# A minibinder for a plant nucleoside hydrolase domain protein

The target is an inosine/uridine-preferring nucleoside hydrolase domain-containing protein from Mesangiospermae.

Target sequence: MGEGCVLVSNNAMGEVERKKIIIDTDPGIDDAMAIFIALSSPEVEVIGLTTIFGNVYTSLATRNALHLLEIADRGDIPVAEGSHTTIKNCKKLRIADFVHGSDGLGNQNFPPPKGKKIDQSAAEFLVEKANEYPGKVTVVALGPLTNIALAIELDPGFPEKVGQILILGGAFSVNGNVNPAAEANIFGDPDAADVVFTSGADILAVGINVTHQVVLTESEHLLQILIVKSLH

Starting binder: RKEKKLKKMFHLVYNLLQYQNNQMKKFIKRMRENDDEDEEEIEEIEKEFKERKEKIKKQLKNFIKIIMKDEDEEIVEKLEKMIEKL

Predicted starting complex, target first:
């Protein structure tokens, strides 16, 4: 058990020390780019995708998430389907299919994905992973915050057990340093946003005009994910 | 095999961007064909679309630099030329 064992462990432990993330997603084009960047990033471990309504309705978001994982050859990553309605049980009546296509992926005529969602809801999956890896799971929220709010309702201890919640596409004024940008993601479920932002969780919200505020020590790849999404 | 996977990722995103660009052009055209629409509003929307288009092209260039950083520069340059045509 000499130096070779230690050297192999250091290289393997470097991958084991990767930042664990769950991407909460409503796949449109920006989500697809963010997911593919995360999957291509050696410093980040995607341990699951949770799906939500936004660019498309939730069942279509789930199908698209499975398809993106299939293209990336990462069918090993679980997909947990999230809420179909806002936290106040409002259905999204409008689908942005004109811009995204009826399949949410530009009508590229893909066959159905071979993978399947897991039986857990997104909220159940989020709570389970925060319990399994206390303080070590970063949730990357690319859509409305409904699933995260439901996780907090399911387990009031979730905000203390999750590591960090990164919220993309929103900007909040911080003493005149950042102009708030009202983004469809936050206002797609404003009641859920209120639950999440008042929860006590460690939250970083990244807007178009903010690139580095709280992500100073994050990996280059996680920062690149934030940059790609924020340039939208 | 790795190159093929990365190209599939690129083409999915590229085709979706191209679809969105085409749909936005159709939207602007339909607005101009509608007599009830204010030309000042149409010009403002068209300006926003043009700005978004340039942001998308920039995002896609950054995307290929990230996912294909270990690939042949000739492949990356070819894909960048495809993006410039959007």

Every structure and binding outcome here comes from computation, not measurement.

## The two binder helices

Variant 1 makes Met9Glu, Asn15Ser and Asn62Asp in the starting binder. Met9 rests on target Phe36 and Ala72, Asn15 hydrogen-bonds to target Gln108, and Asn62 has no steady partner. With these edits, predicted affinity falls. The binder shifts and Ser15 loses the hydrogen bond. Glu9 keeps methionine's neighbors, probably at the cost of putting charge against a nonpolar surface.

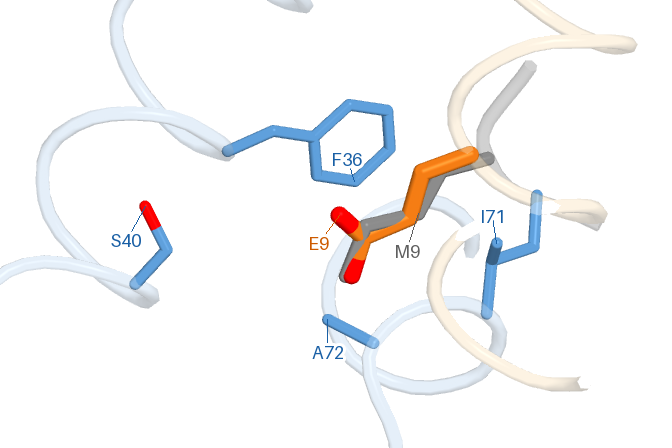
Met9Glu near target Phe36 and Ala72, with the old side chain gray, the new one orange and target residues blue. These views use one predicted model apiece and draw its polar contacts as dashes; only those that persist from model to model count as bonds in the text.

Variant 2 makes Leu12Pro, Asn62Arg and Phe63Arg. Leu12 nestles against target Leu68, Ile71 and Phe110, and Phe63 against target Met33, Phe36 and Ile37. This trio on the target: probable severe impairment. No reliable placement emerges. Proline may disrupt helix 1, and arginine suits Phe63's oily patch poorly.

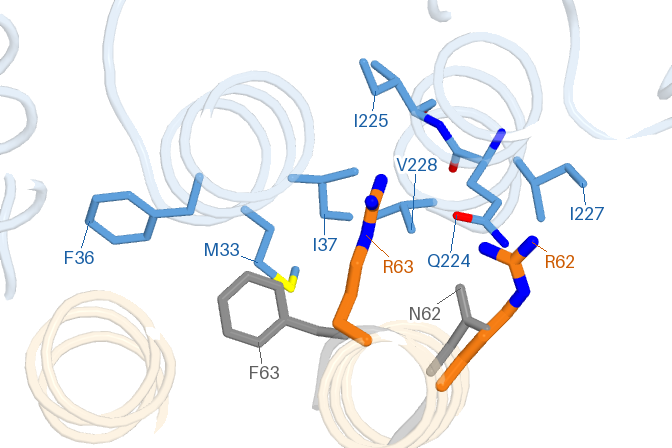
Phe63Arg and Asn62Arg laid onto the earlier pose, near target Met33, Phe36 and Ile37.

Variant 3 makes Lys5His, Asn15Gln and Gln20Asn. Lys5 touches target Ala72, while Asn15 and Gln20 hydrogen-bond to target Gln108 and His100. I'd call this set a heavy loser for predicted binding. His5 bonds to the backbone of target Ile71, but the binder moves and both original bonds disappear. The amides are retained, so their changed reach may matter.

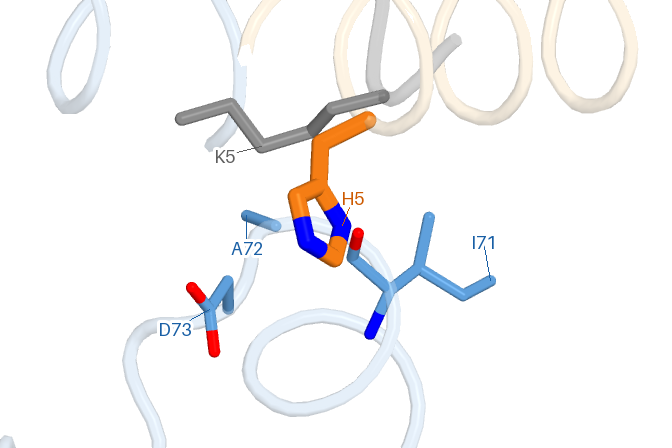
Lys5His beside target Ile71, Ala72 and Asp73.

Variant 4 makes Leu17Lys, Tyr19Asp and Gln20Met. Leu17 touches target Ile29. Tyr19, beside Gln20, spreads over target Val99 to Gly101, Gly106 and Asn107, hydrogen-bonding to the last. Computationally, this binder compares very unfavorably with the running best. Its position becomes uncertain, plausibly because charges replace both a leucine and a broad ring.

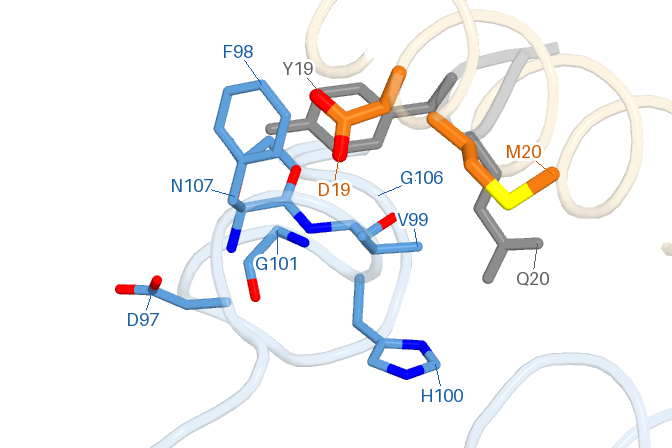
Tyr19Asp and Gln20Met laid onto the earlier pose, near target Val99, His100 and Asn107.

## Around target Phe36

Variant 5 makes Leu12Phe, Lys55Leu and Phe63Tyr. Leu12 and Phe63 occupy their hydrophobic patches, while Lys55 grazes target Leu231. With these edits, modelled affinity falls. Phe12 reaches more target residues, including Phe36 and His67, and Leu55 meets target Leu231. However, Tyr63 and binder Gln59 lose target Met33, and binder Val13 loses target Ile29. The bulkier groups may disturb the neighboring fit.

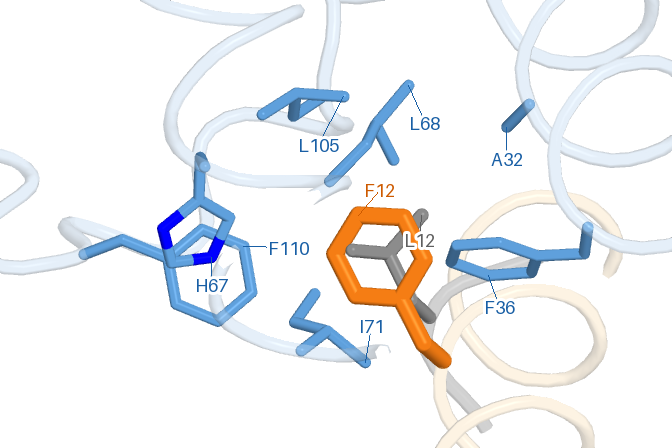
Leu12Phe among target Phe36, His67, Leu68, Ile71 and Phe110.

Variant 6 makes Met9Leu, Lys26Met and Phe63Tyr. Met9 and Phe63 share target Phe36, and Lys26 brushes target Phe98. These edits on the target: probable severe impairment. The model cannot place the binder with confidence. Branching at 9 or a hydroxyl at 63 could fit badly, but neither is tested alone.

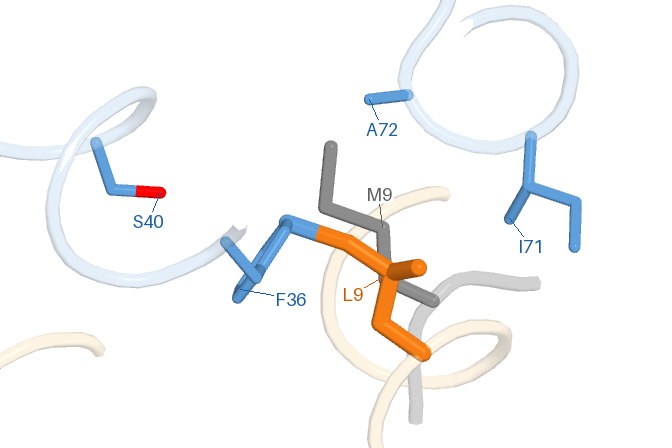
Met9Leu near target Phe36, Ile71 and Ala72.

## Target Ile29 and the stretch from Phe98 to Gln108

Variant 7 makes only Leu16Met, where leucine touches target Ile29 and Leu105. I'd call this edit a winner for predicted binding, and it joins the running best. Met16 keeps both partners and adds target Gly28, while binder Ile66 picks up target Lys229. The longer, unbranched chain probably fills this recess better.

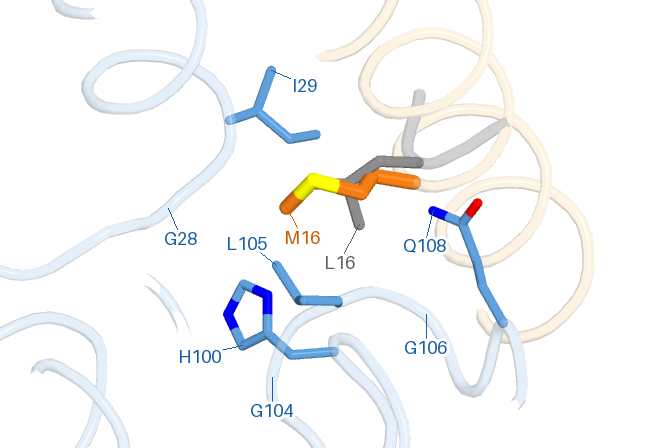
Leu16Met among target Gly28, Ile29 and Leu105.

Variant 8 makes only Tyr19Asn, replacing the ring that spans target Val99 to Asn107. Computationally, this binder compares unfavorably with the running best. Asn19 contacts just target Gly106, through a backbone hydrogen bond, and binder Leu12 and Asn15 lose their bonds to target Gln108. The ring seems to provide both coverage and support for its neighbors.

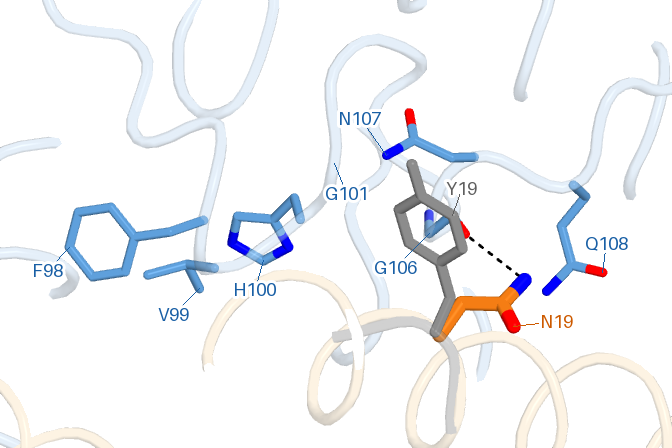
Tyr19Asn beside target His100, Gly106 and Asn107.

Variant 9 makes Met9Ile, Gln23Met and Gln59Ile. Met9 lies on target Phe36 and Ala72. Gln23 bonds to the backbone of target Phe98, and Gln59 to that of target Leu231 while touching target Met33. With these edits, predicted affinity falls sharply. Ile9 and Met23 keep their partners, but Ile59 moves to target Val228. Both glutamine bonds vanish, as do those to target Gln108. Branching at 9 or lost polarity at 59 may unseat the binder.

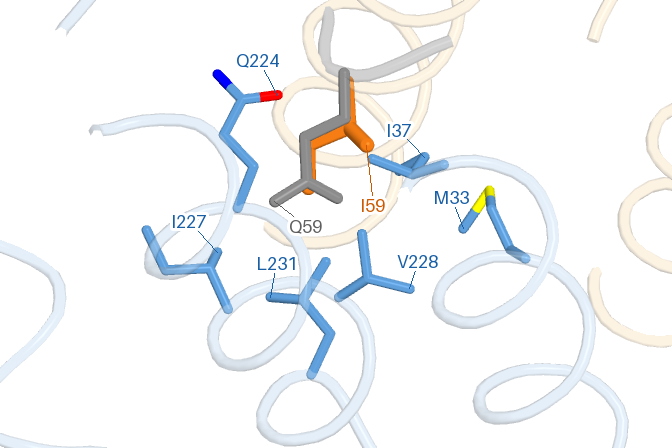
Gln59Ile near target Met33, Val228 and Leu231, with the old binder laid onto the new pose.

Variant 10 isolates Gln23Met, at the contact with target Phe98. This edit on the target: probable wash, so it is not kept. Met23 still lies against the ring, suggesting that the hydrogen bond is dispensable and that variant 9's loss involves its other edits.

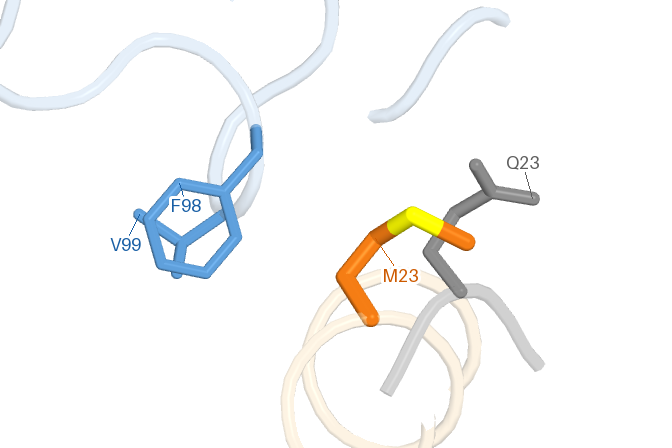
Gln23Met beside target Phe98 and Val99.

Variant 11 makes Gln20Tyr, Met24Leu and Leu60Tyr. Gln20 and Met24 touch target Val99, and Leu60 skims target Met33. I'd call this set a heavy loser for predicted binding. Tyr20 and Tyr60 meet those same partners, but Leu24 pulls back, and binder Leu12 and Ile67 lose target Leu68 and Ser40. Two added rings may wedge the binder out of place.

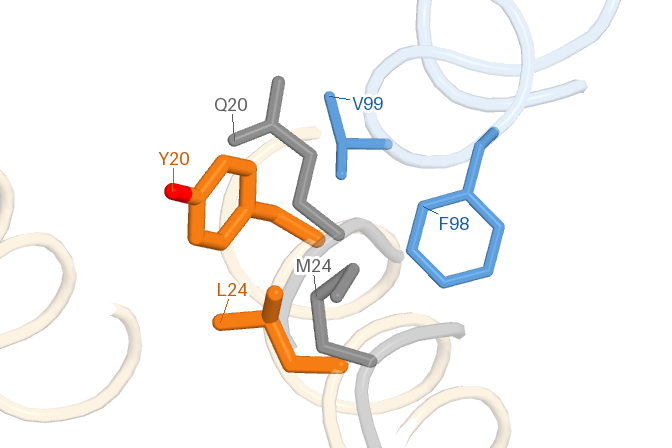
Gln20Tyr and Met24Leu near target Phe98 and Val99, with the old binder laid onto the new pose.

## Binder helix 2 and its neighbors

Variant 12 makes Gln20Glu, Ile56Arg and Asn62Asp. Gln20 bonds to target His100, Ile56 grazes target Ile29, and Asn62 now bonds to the backbone of target His232. Computationally, this binder compares favorably with the running best and replaces it. In an adjusted pose, Arg56 forms a salt bridge with target Asp30, and Asp62 bonds to target His221. Glu20 keeps target Val99 without the His100 bond. The charge pair is an appealing explanation, though no edit is isolated.

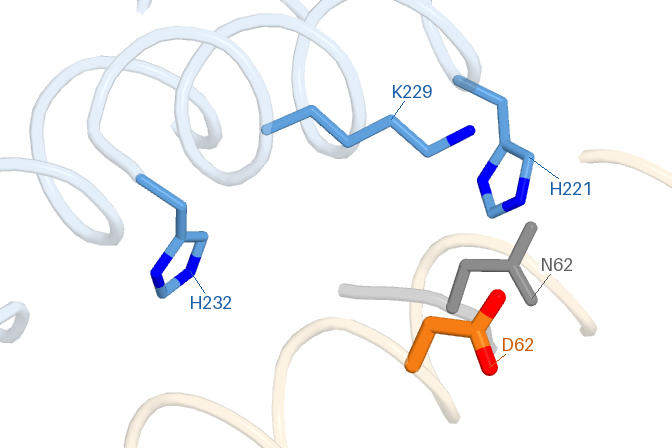
Asn62Asp near target His221, Lys229 and His232.

Variant 13 makes Leu17Ile, Lys55Phe and Ile64Val. Only Leu17 has a steady partner, target Ile29. With these edits, predicted affinity rises, and all three carry forward. Ile17 retains that contact, which binder Glu20 gains and binder Val13 loses. Phe55 and Val64 make no lasting contact, so the interface does not clearly explain the gain.

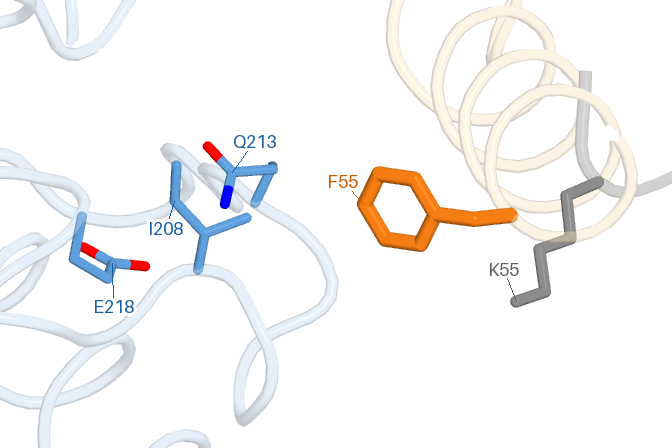
Lys55Phe with target Ile208, Gln213 and Glu218.

## The edges of the interface

Variant 14 makes Leu6Phe, Val13Ile and Ile67Asn. Leu6 brushes target Ser40, Val13 sits on target Met33 and Phe36, and Ile67 covers target Ile37 and Ser40. This trio on the target: probable severe impairment. Phe6 finds no partner, Ile13 adds target Ala32, and Asn67 trades its packing for a bond to target Ser40. Binder Phe63 loses target Met33. Crowding at 13 or lost hydrophobic cover at 67 could be responsible.

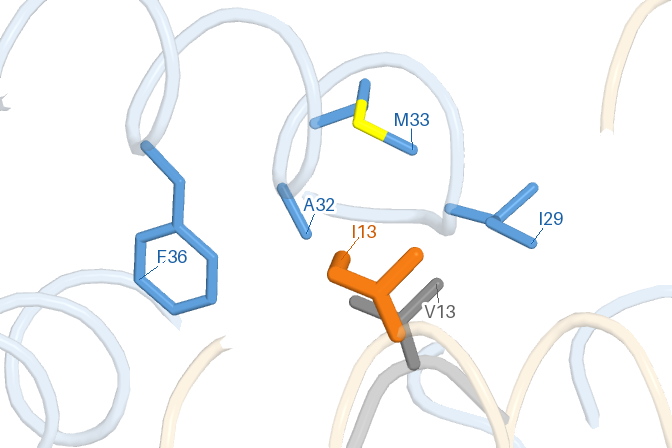
Val13Ile among target Ala32, Met33 and Phe36.

Variant 15 makes Lys8Arg, Gln23Met and Asp72Pro. Lys8 skims target Ile71, Gln23 contacts target Phe98 and Val99, and Asp72 sits in a binder loop without a partner. I'd call this set neutral for predicted binding, and it is dropped. Arg8 gains a bond to the backbone of target Ile71, while Met23 keeps its packing but loses its bond. Such peripheral bonds may be worth little, or may cancel.

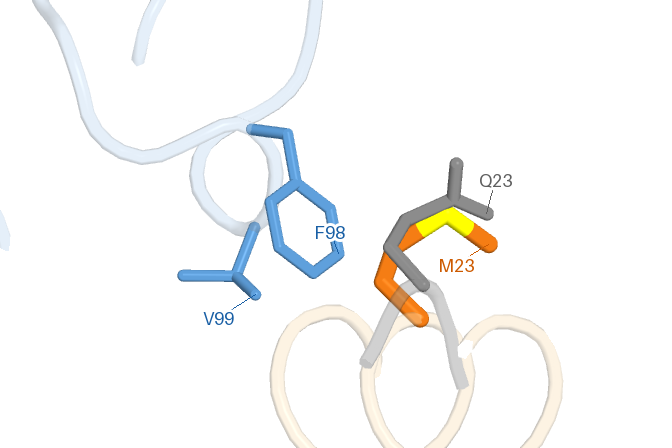
Gln23Met against target Phe98 and Val99.

Variant 16 makes Lys8Glu, Phe63Leu and Ile66Pro. Lys8 is marginal, whereas Phe63 and Ile66 both cover target Ile37. Computationally, this binder compares very unfavorably with the running best. Glu8 stays marginal, Leu63 retains only target Phe36, and Pro66 and binder Ile67 lose contact. A smaller anchor and a helix-breaking proline probably loosen helix 2.

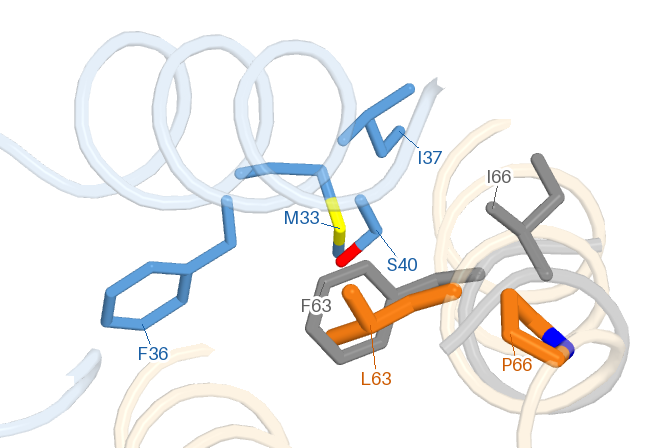
Phe63Leu and Ile66Pro near target Met33, Phe36 and Ile37, with the old binder laid onto the new pose.

## What the target wants

The overall best is variant 13, carrying Leu16Met, Leu17Ile, Gln20Glu, Lys55Phe, Ile56Arg, Asn62Asp and Ile64Val. Its interface is modelled confidently, and it is predicted to bind far better than the start.

Final binder: RKEKKLKKMFHLVYNMIQYENNQMKKFIKRMRENDDEDEEEIEEIEKEFKERKEFRKKQLKDFVKIIMKDEDEEIVEKLEKMIEKL

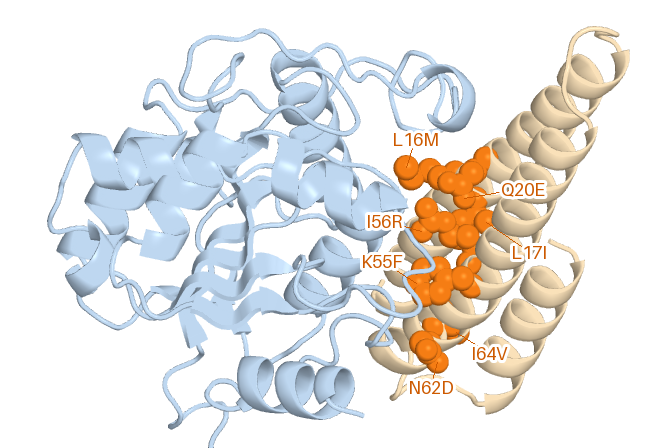
The final complex, with the target pale blue, the binder pale orange and changed side chains as orange spheres.

The predictions favor a closely fitted hydrophobic core. Binder Met9, Val13, Phe63, Ile66 and Ile67 cover target Met33, Phe36 and Ile37, and binder Leu12 meets target Leu68 and Phe110. Single edits give the firmest lessons for the binder: flexible methionine at 16 beside target Gly28 and Ile29, a broad tyrosine at 19 along the target loop, and either glutamine or methionine at 23.

Grouped edits suggest polar partners around that core: binder Asn15 for target Gln108, and binder Arg56 and Gln59 for target Asp30. The predictions discourage prolines within the helices, charges on the hydrophobic patches, extra bulk at binder positions 12, 13, 20 and 60, and replacing Met9 or Phe63, although none of these is tested alone. Added contacts appear to help little when they displace the existing fit.